The target was a set of three ankyrin repeats from Lachnospiraceae, possibly one domain of a larger protein.

Target sequence: MLQKAERRDVTLGDLKEIVFKNDDTVLFEYLCQREWLSVTDISNEDIGTIVVKDAREIMNYLFQNGYRFSDHKGASNEVLNRAIMFEREEMLDLLLANAADPSEDGELGYPLIESCQSGDSKTIEKLLSYGADLDKCGEAAMQNAVVSANLDAVKRLIEHGVKISETTYKDAKEAGIYKNDHTREFVKKVYESQK

Starting minibinder sequence: MTKEEIKELVDAIVEAYEEEGIILTDEEKKELRDKIENSGAQKALGIILARYVKRMYLINESVDDPEEKKEYRRKVGKDFVDKVERLLGEN

Nothing here was measured: all structures and outcomes are computed predictions.

What happened to predicted binding with p.Lys43Arg was that it went up. In the binder's third helix, Lys43 had packed against target Asp171 and formed a salt bridge with it. Arginine kept both interactions and also reached target Thr167, so its broader guanidinium group probably added packing without giving up the charge pair. This mutant became the parent.

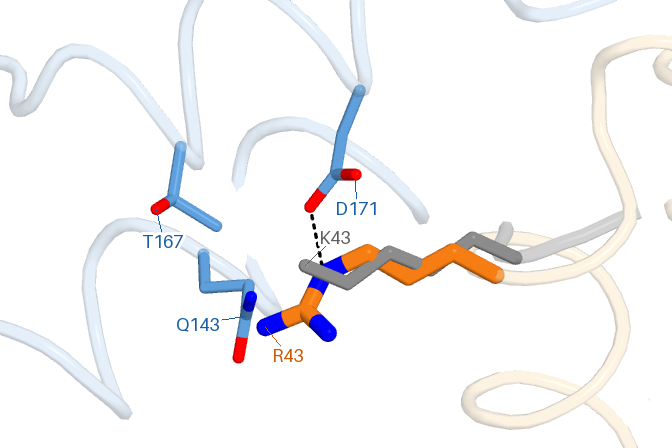
The p.Lys43Arg site with target Gln143, Thr167 and Asp171, showing the old side chain in gray, the new one in orange and target residues in blue. The close-ups each come from a single predicted structure, whose polar contacts are dashed; the text follows the consensus of the predictions, so the two can differ.

The p.Ile59Phe mutant came out as probably a much worse binder. Ile59, further along helix 3, had rested on target Met85, whereas phenylalanine lay against target Phe86. The binder shifted, and its Leu58 lost contact with target Arg82. The ring was hydrophobic enough for this patch but apparently the wrong shape, and the parent stayed.

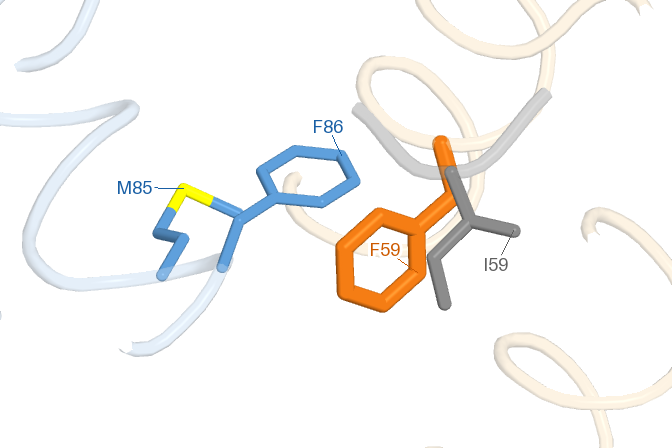
The p.Ile59Phe substitution beside target Met85 and Phe86.

Predicted binding under p.Ile59Val, p.Asp64Ser and p.Arg86Tyr together was preserved. The shorter valine only grazed target Met85 and Phe86. In the loop after helix 3, serine replaced a like-charge encounter with target Glu17 by a hydrogen bond. In helix 4, Arg86 had packed on target Tyr178, while tyrosine merely brushed Gly176, Ile177 and Tyr178. Small gains and losses may have cancelled, and the parent was kept.

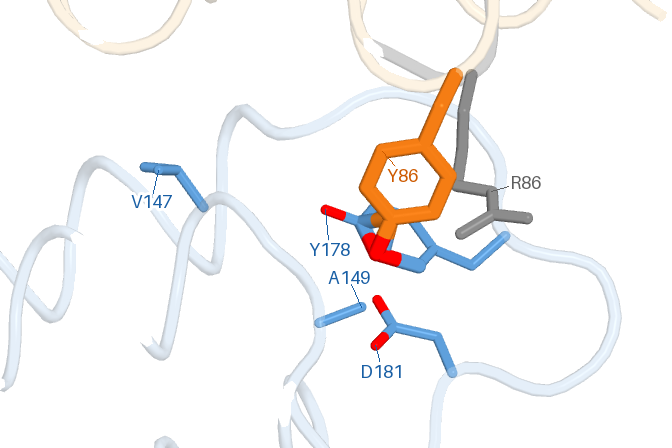
The p.Arg86Tyr substitution with target Val147, Ala149, Tyr178 and Asp181.

With p.Tyr72Lys, p.Lys83Phe and p.Arg86Asn, all in helix 4, what happened to predicted binding was that it fell sharply. Tyr72 had packed against target Phe86, and lysine found no lasting partner. Phe83 and Asn86 still touched target Ser148 and Tyr178, respectively, and binder Arg43 gained a hydrogen bond to target Gln143. Losing the aromatic pairing was a plausible cause, though it was not tested alone. The mutant was dropped.

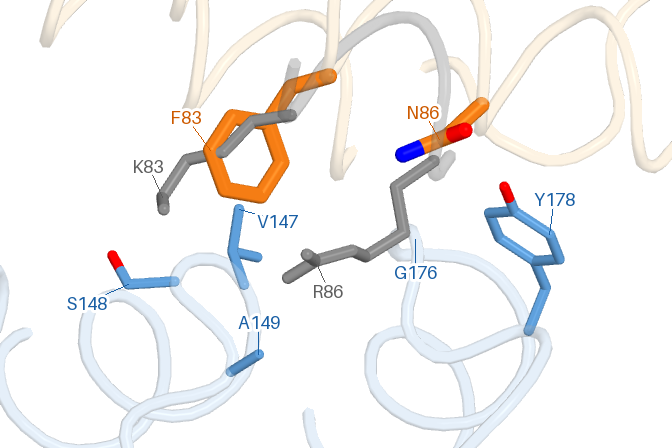
The p.Arg86Asn and p.Lys83Phe substitutions with target Val147, Ser148, Ala149, Gly176 and Tyr178.

The verdict on p.Arg43Gly, p.Ser62Met and p.Val63Tyr was probably a far worse binder. It could not be placed reliably on the target, so only the old contacts offered clues. Glycine removed the side chain that paired with target Asp171. Ser62 had touched target Val52 and hydrogen-bonded to Arg82, and the loop residue Val63 had packed on target Phe86. Both were replaced by bulkier groups, so either end of helix 3 could have suffered. The parent remained.

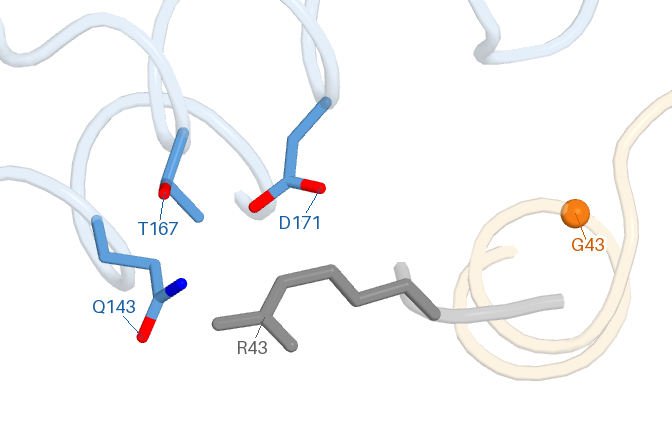
The p.Arg43Gly site with target Gln143, Thr167 and Asp171, with the mutant laid onto the parent's pose.

Modelled binding under p.Arg55Tyr, p.Val63Leu and p.Glu68Lys was badly impaired, and the binder changed position. In helix 3, Arg55 had packed on target Met85 and formed a salt bridge with Glu114. Tyrosine touched both but offered the carboxylate only a neutral hydrogen bond. Leu63 met target Val52 instead of Phe86, while position 68 in helix 4 had no stable contact either way. The lost charge pair may have mattered, and nothing was carried forward.

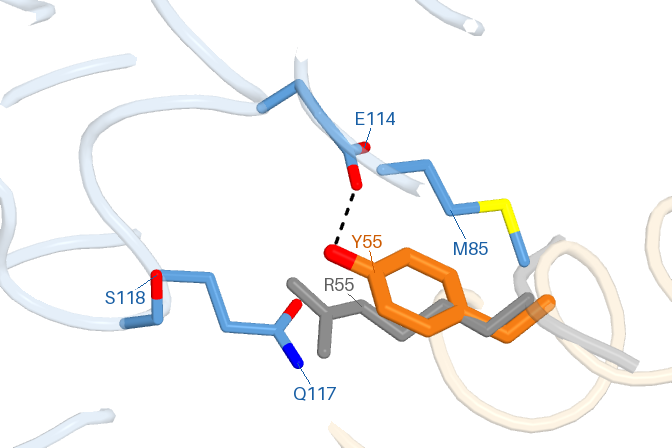
The p.Arg55Tyr substitution with target Met85, Glu114, Gln117 and Ser118.

What p.Arg51His, p.Lys83Ser and p.Leu87Met did to predicted binding was send it steeply down. Arg51 in helix 3 had packed on target Gln117 and hydrogen-bonded to its backbone and to Ser148. Lys83 had also touched target Ser148, and Leu87 in helix 4 had packed on target Ala175, with a backbone hydrogen bond to Gly176. None of the replacements held a contact, the binder moved, and its Arg55 lost the salt bridge to target Glu114. The damage could not be pinned on one substitution, and the parent stood.

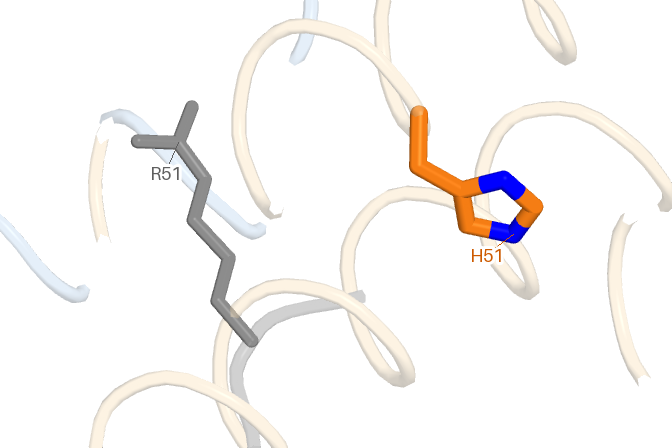
The p.Arg51His site with the parent laid onto the new pose, where no target residue is near enough to be drawn.

The mutant with p.Glu61Leu, p.Tyr72Leu and p.Arg86Tyr was rated as probably a much poorer binder. Glu61 in helix 3 had sat near the like-charged target Glu45 but formed a salt bridge with Arg82. Leucine gave up both and simply packed on Glu45. Leu72 lost target Phe86, while Tyr86 lay against target Ile177 and Tyr178. Elsewhere, binder Ile59 and Glu68 gained contacts, and Arg43 and Lys83 each lost packing. Removing Tyr72 had again accompanied a large drop, though the lost salt bridge could also have explained it. The mutant was set aside.

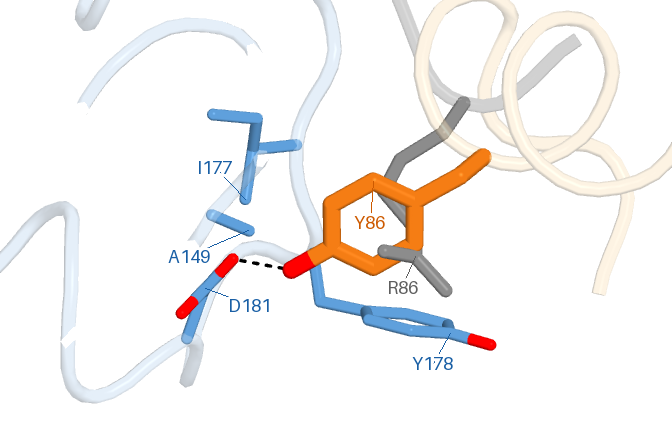
The p.Arg86Tyr substitution with target Ala149, Ile177, Tyr178 and Asp181.

Predicted binding under p.Ala44Met, p.Arg55Lys and p.Leu58Tyr, all in helix 3, was impaired. Met44 extended alanine's contact with target Val147 to Val146 and Asp171, and Lys55 kept arginine's contacts with target Met85 and Glu114. Leu58 had packed on target Arg82, Met85 and Leu108. Tyrosine gained a hydrogen bond to target Glu78 but left Met85, as did binder Ile59. Poorer coverage of that methionine may have outweighed the gains, including a hydrogen bond from binder Lys83 to target Ser148. The parent was retained.

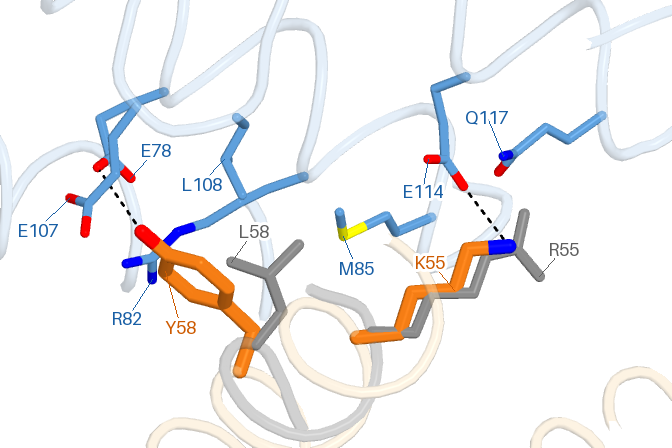
The p.Leu58Tyr and p.Arg55Lys substitutions with target Glu78, Arg82, Met85, Glu107, Leu108, Glu114 and Gln117.

What happened to predicted binding with p.Arg51Met was that it stayed put. Methionine gave up arginine's hydrogen bonds to target Ser148 and the Gln117 backbone, but still packed on Gln117 and added Asn144. A long, flexible side chain seemed sufficient here even without a charge. The parent did not change.

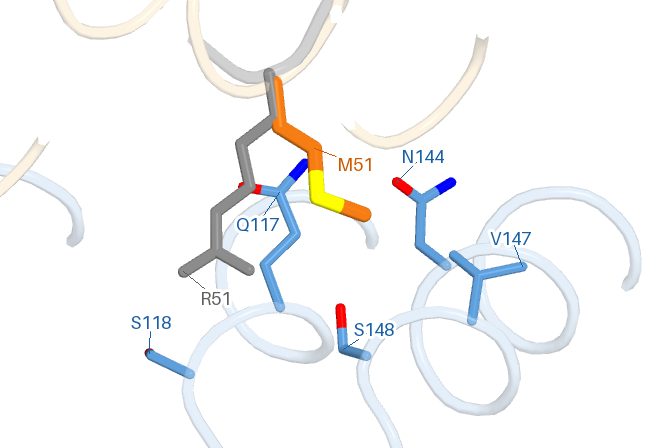
The p.Arg51Met substitution with target Gln117, Ser118, Asn144, Val147 and Ser148.

Combining p.Ala41Gly, p.Ile59Trp and p.Glu68Asp gave what was probably a far weaker binder, with no trustworthy placement on the target. Ala41, in the loop before helix 3, had touched target Ala175, and Glu68 had lacked a regular partner. Given the phenylalanine result, tryptophan in place of Ile59 beside target Met85 was the likeliest problem, although glycine also removed a contacting methyl group. The mutant was discarded.

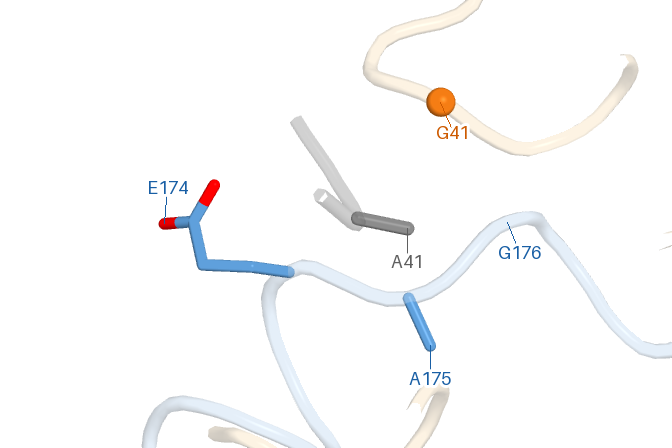
The p.Ala41Gly site with target Glu174, Ala175 and Gly176, with the mutant laid onto the parent's pose.

Computed binding under p.Arg86Glu was preserved. Glutamate packed on target Tyr178 as arginine had, while binder Ser62 picked up target Phe86 and binder Lys83 lost target Ser148. Tolerance of a charge reversal suggested that the positive charge had contributed little. The parent stayed in place.

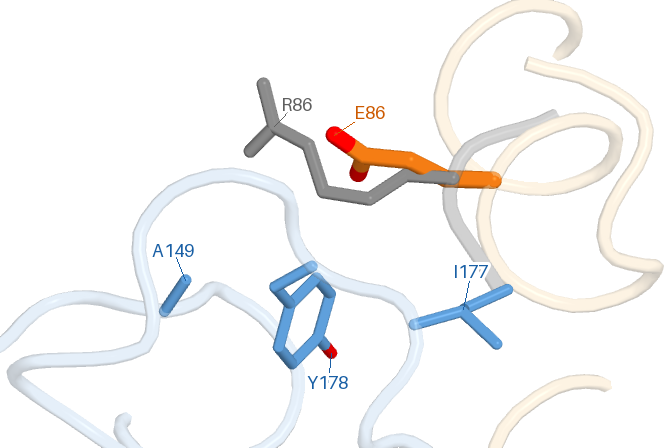
The p.Arg86Glu substitution with target Ala149, Ile177 and Tyr178.

With p.Lys54Ile, p.Lys83Ile and p.Arg86Tyr, what predicted binding did was hold level. Lys54 in helix 3 had formed a salt bridge with target Glu114 and hydrogen bonds to Asn81 and the Leu108 backbone. Isoleucine kept only the packing on Leu108. Ile83 still touched target Ser148, and Tyr86 traded target Tyr178 for Ala149 and Asp181, hydrogen-bonding to the latter. Binder Arg51 also gained packing on target Glu114. Either the polar contacts of Lys54 were dispensable or the new ones compensated. The parent was kept.

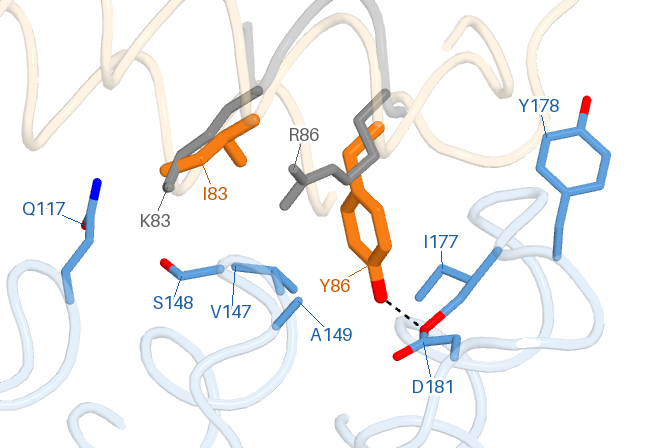
The p.Arg86Tyr and p.Lys83Ile substitutions with target Gln117, Val147, Ser148, Ala149, Ile177, Tyr178 and Asp181.

On its own, p.Asp64Ser was probably a neutral change. Serine again replaced the like-charge approach to target Glu17 with a hydrogen bond. That looked favorable, but a loop contact open to water may be worth little, and the substitution was not adopted.

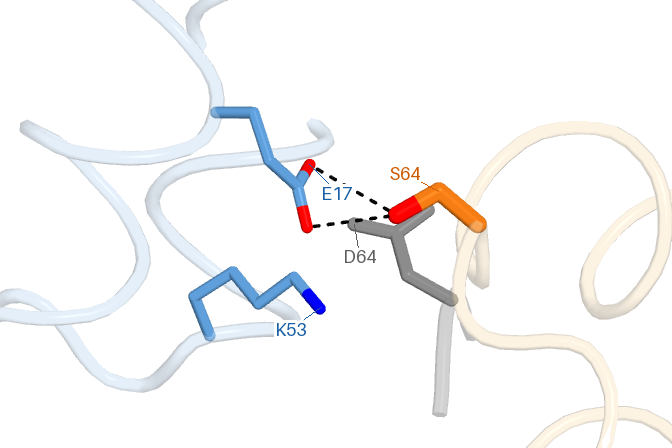
The p.Asp64Ser substitution with target Glu17 and Lys53.

Predicted binding under p.Arg51Tyr, p.Ile59Phe and p.Ser62Pro was severely impaired, and no dependable complex emerged. Phe59 had already been costly alone. Tyrosine put a rigid ring where Arg51 had reached target Gln117 and Ser148, and proline removed the Ser62 hydroxyl that bonded to target Arg82 while possibly distorting the end of helix 3. The parent survived.

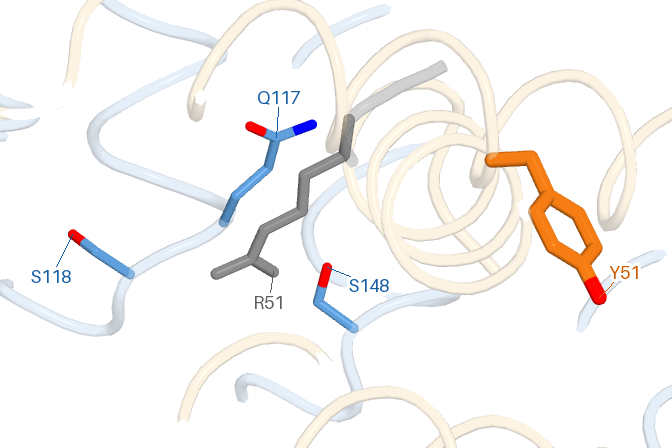
The p.Arg51Tyr site with target Gln117, Ser118 and Ser148, with the mutant laid onto the parent's pose.

What happened to predicted binding with p.Ile59Met was that it went down. Isoleucine had packed on target Met85, but methionine made only glancing contact with Met85 and Phe86. Valine had been tolerated in a combination despite similarly light contact, so a compact, beta-branched shape may have mattered more than contact alone. Ile59 was retained.

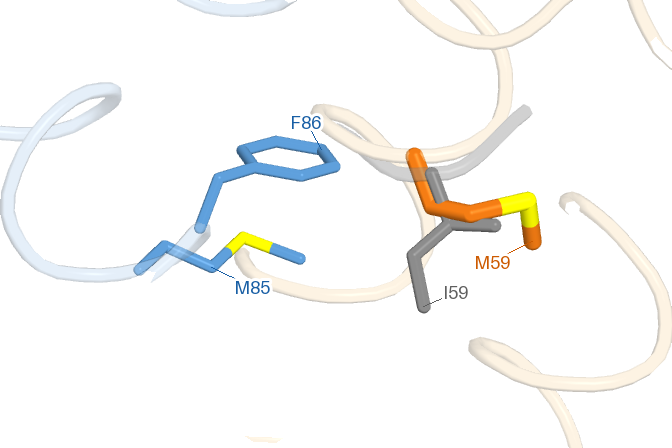
The p.Ile59Met substitution beside target Met85 and Phe86.

The mutant carrying p.Leu58Met, p.Arg86Tyr and p.Leu87Asn came out as probably a much better binder. Met58 kept leucine's packing on target Arg82, Met85 and Leu108 and added Asn81. Tyr86 kept target Tyr178 and spread across Val147, Ala149, Asp181 and Arg184, hydrogen-bonding to Asp181 and, through its backbone, to Arg184. Asn87 left target Ala175 to pack on Val147 and hydrogen-bond to its backbone, retaining the backbone bond to Gly176. Binder Ile59 also gained target Phe86, and binder Glu61 packed on target Glu45 while nearing the like-charged Glu78. Tyr86 had appeared in earlier mutants without an overall gain, so Asn87 may have helped seat the ring, but no substitution could be credited alone. All three were kept.

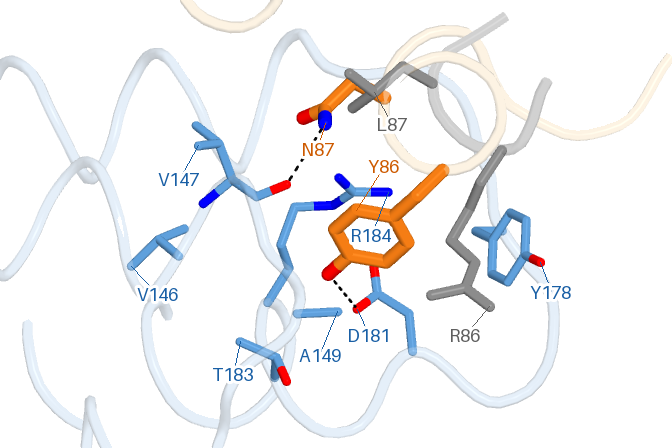
The p.Arg86Tyr and p.Leu87Asn substitutions with target Val146, Val147, Ala149, Tyr178, Asp181, Thr183 and Arg184.

That mutant was the best overall. It carried p.Lys43Arg, p.Leu58Met, p.Arg86Tyr and p.Leu87Asn, had a confidently modelled interface, and was predicted to bind far better than the starting design.

Final sequence: MTKEEIKELVDAIVEAYEEEGIILTDEEKKELRDKIENSGAQRALGIILARYVKRMYMINESVDDPEEKKEYRRKVGKDFVDKVEYNLGEN

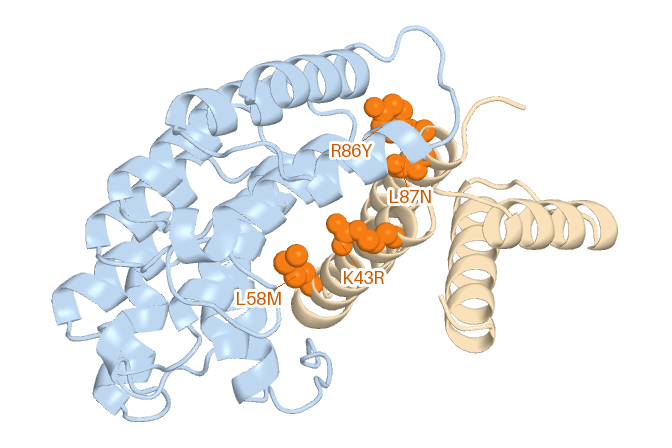
The whole final complex, with the target in pale blue, the binder in pale orange and side chains that differ from the start as orange spheres.

Taken together, the predictions favored a binder whose third helix combined fitted hydrophobic packing with a few charge pairs. They preferred arginine at binder position 43 against target Thr167 and Asp171, and appeared to favor a positive residue at 55 for target Glu114. Around target Met85 and Phe86, they favored leucine or methionine at binder position 58 and a compact branched residue such as isoleucine at 59. Binder Ala44, Ile47 and Ile48 covered target Val147, although the isoleucines were never varied.

In helix 4, the best-rated arrangement kept Tyr72 against target Phe86 and paired Tyr86 with Asn87 against the target surface formed by Val147, Ala149, Tyr178, Asp181 and Arg184. That pair was supported only as a package with Met58. There was more freedom at binder positions 51, where methionine could replace arginine, and 64, where serine could replace aspartate.

The predictions argued most directly against phenylalanine or methionine at binder position 59. With less certainty, because the substitutions came in groups, they also disfavored rings at 51, 55 and 58, tryptophan at 59, larger residues or proline at 62 and 63, and the loss of Arg43, Glu61 or Tyr72.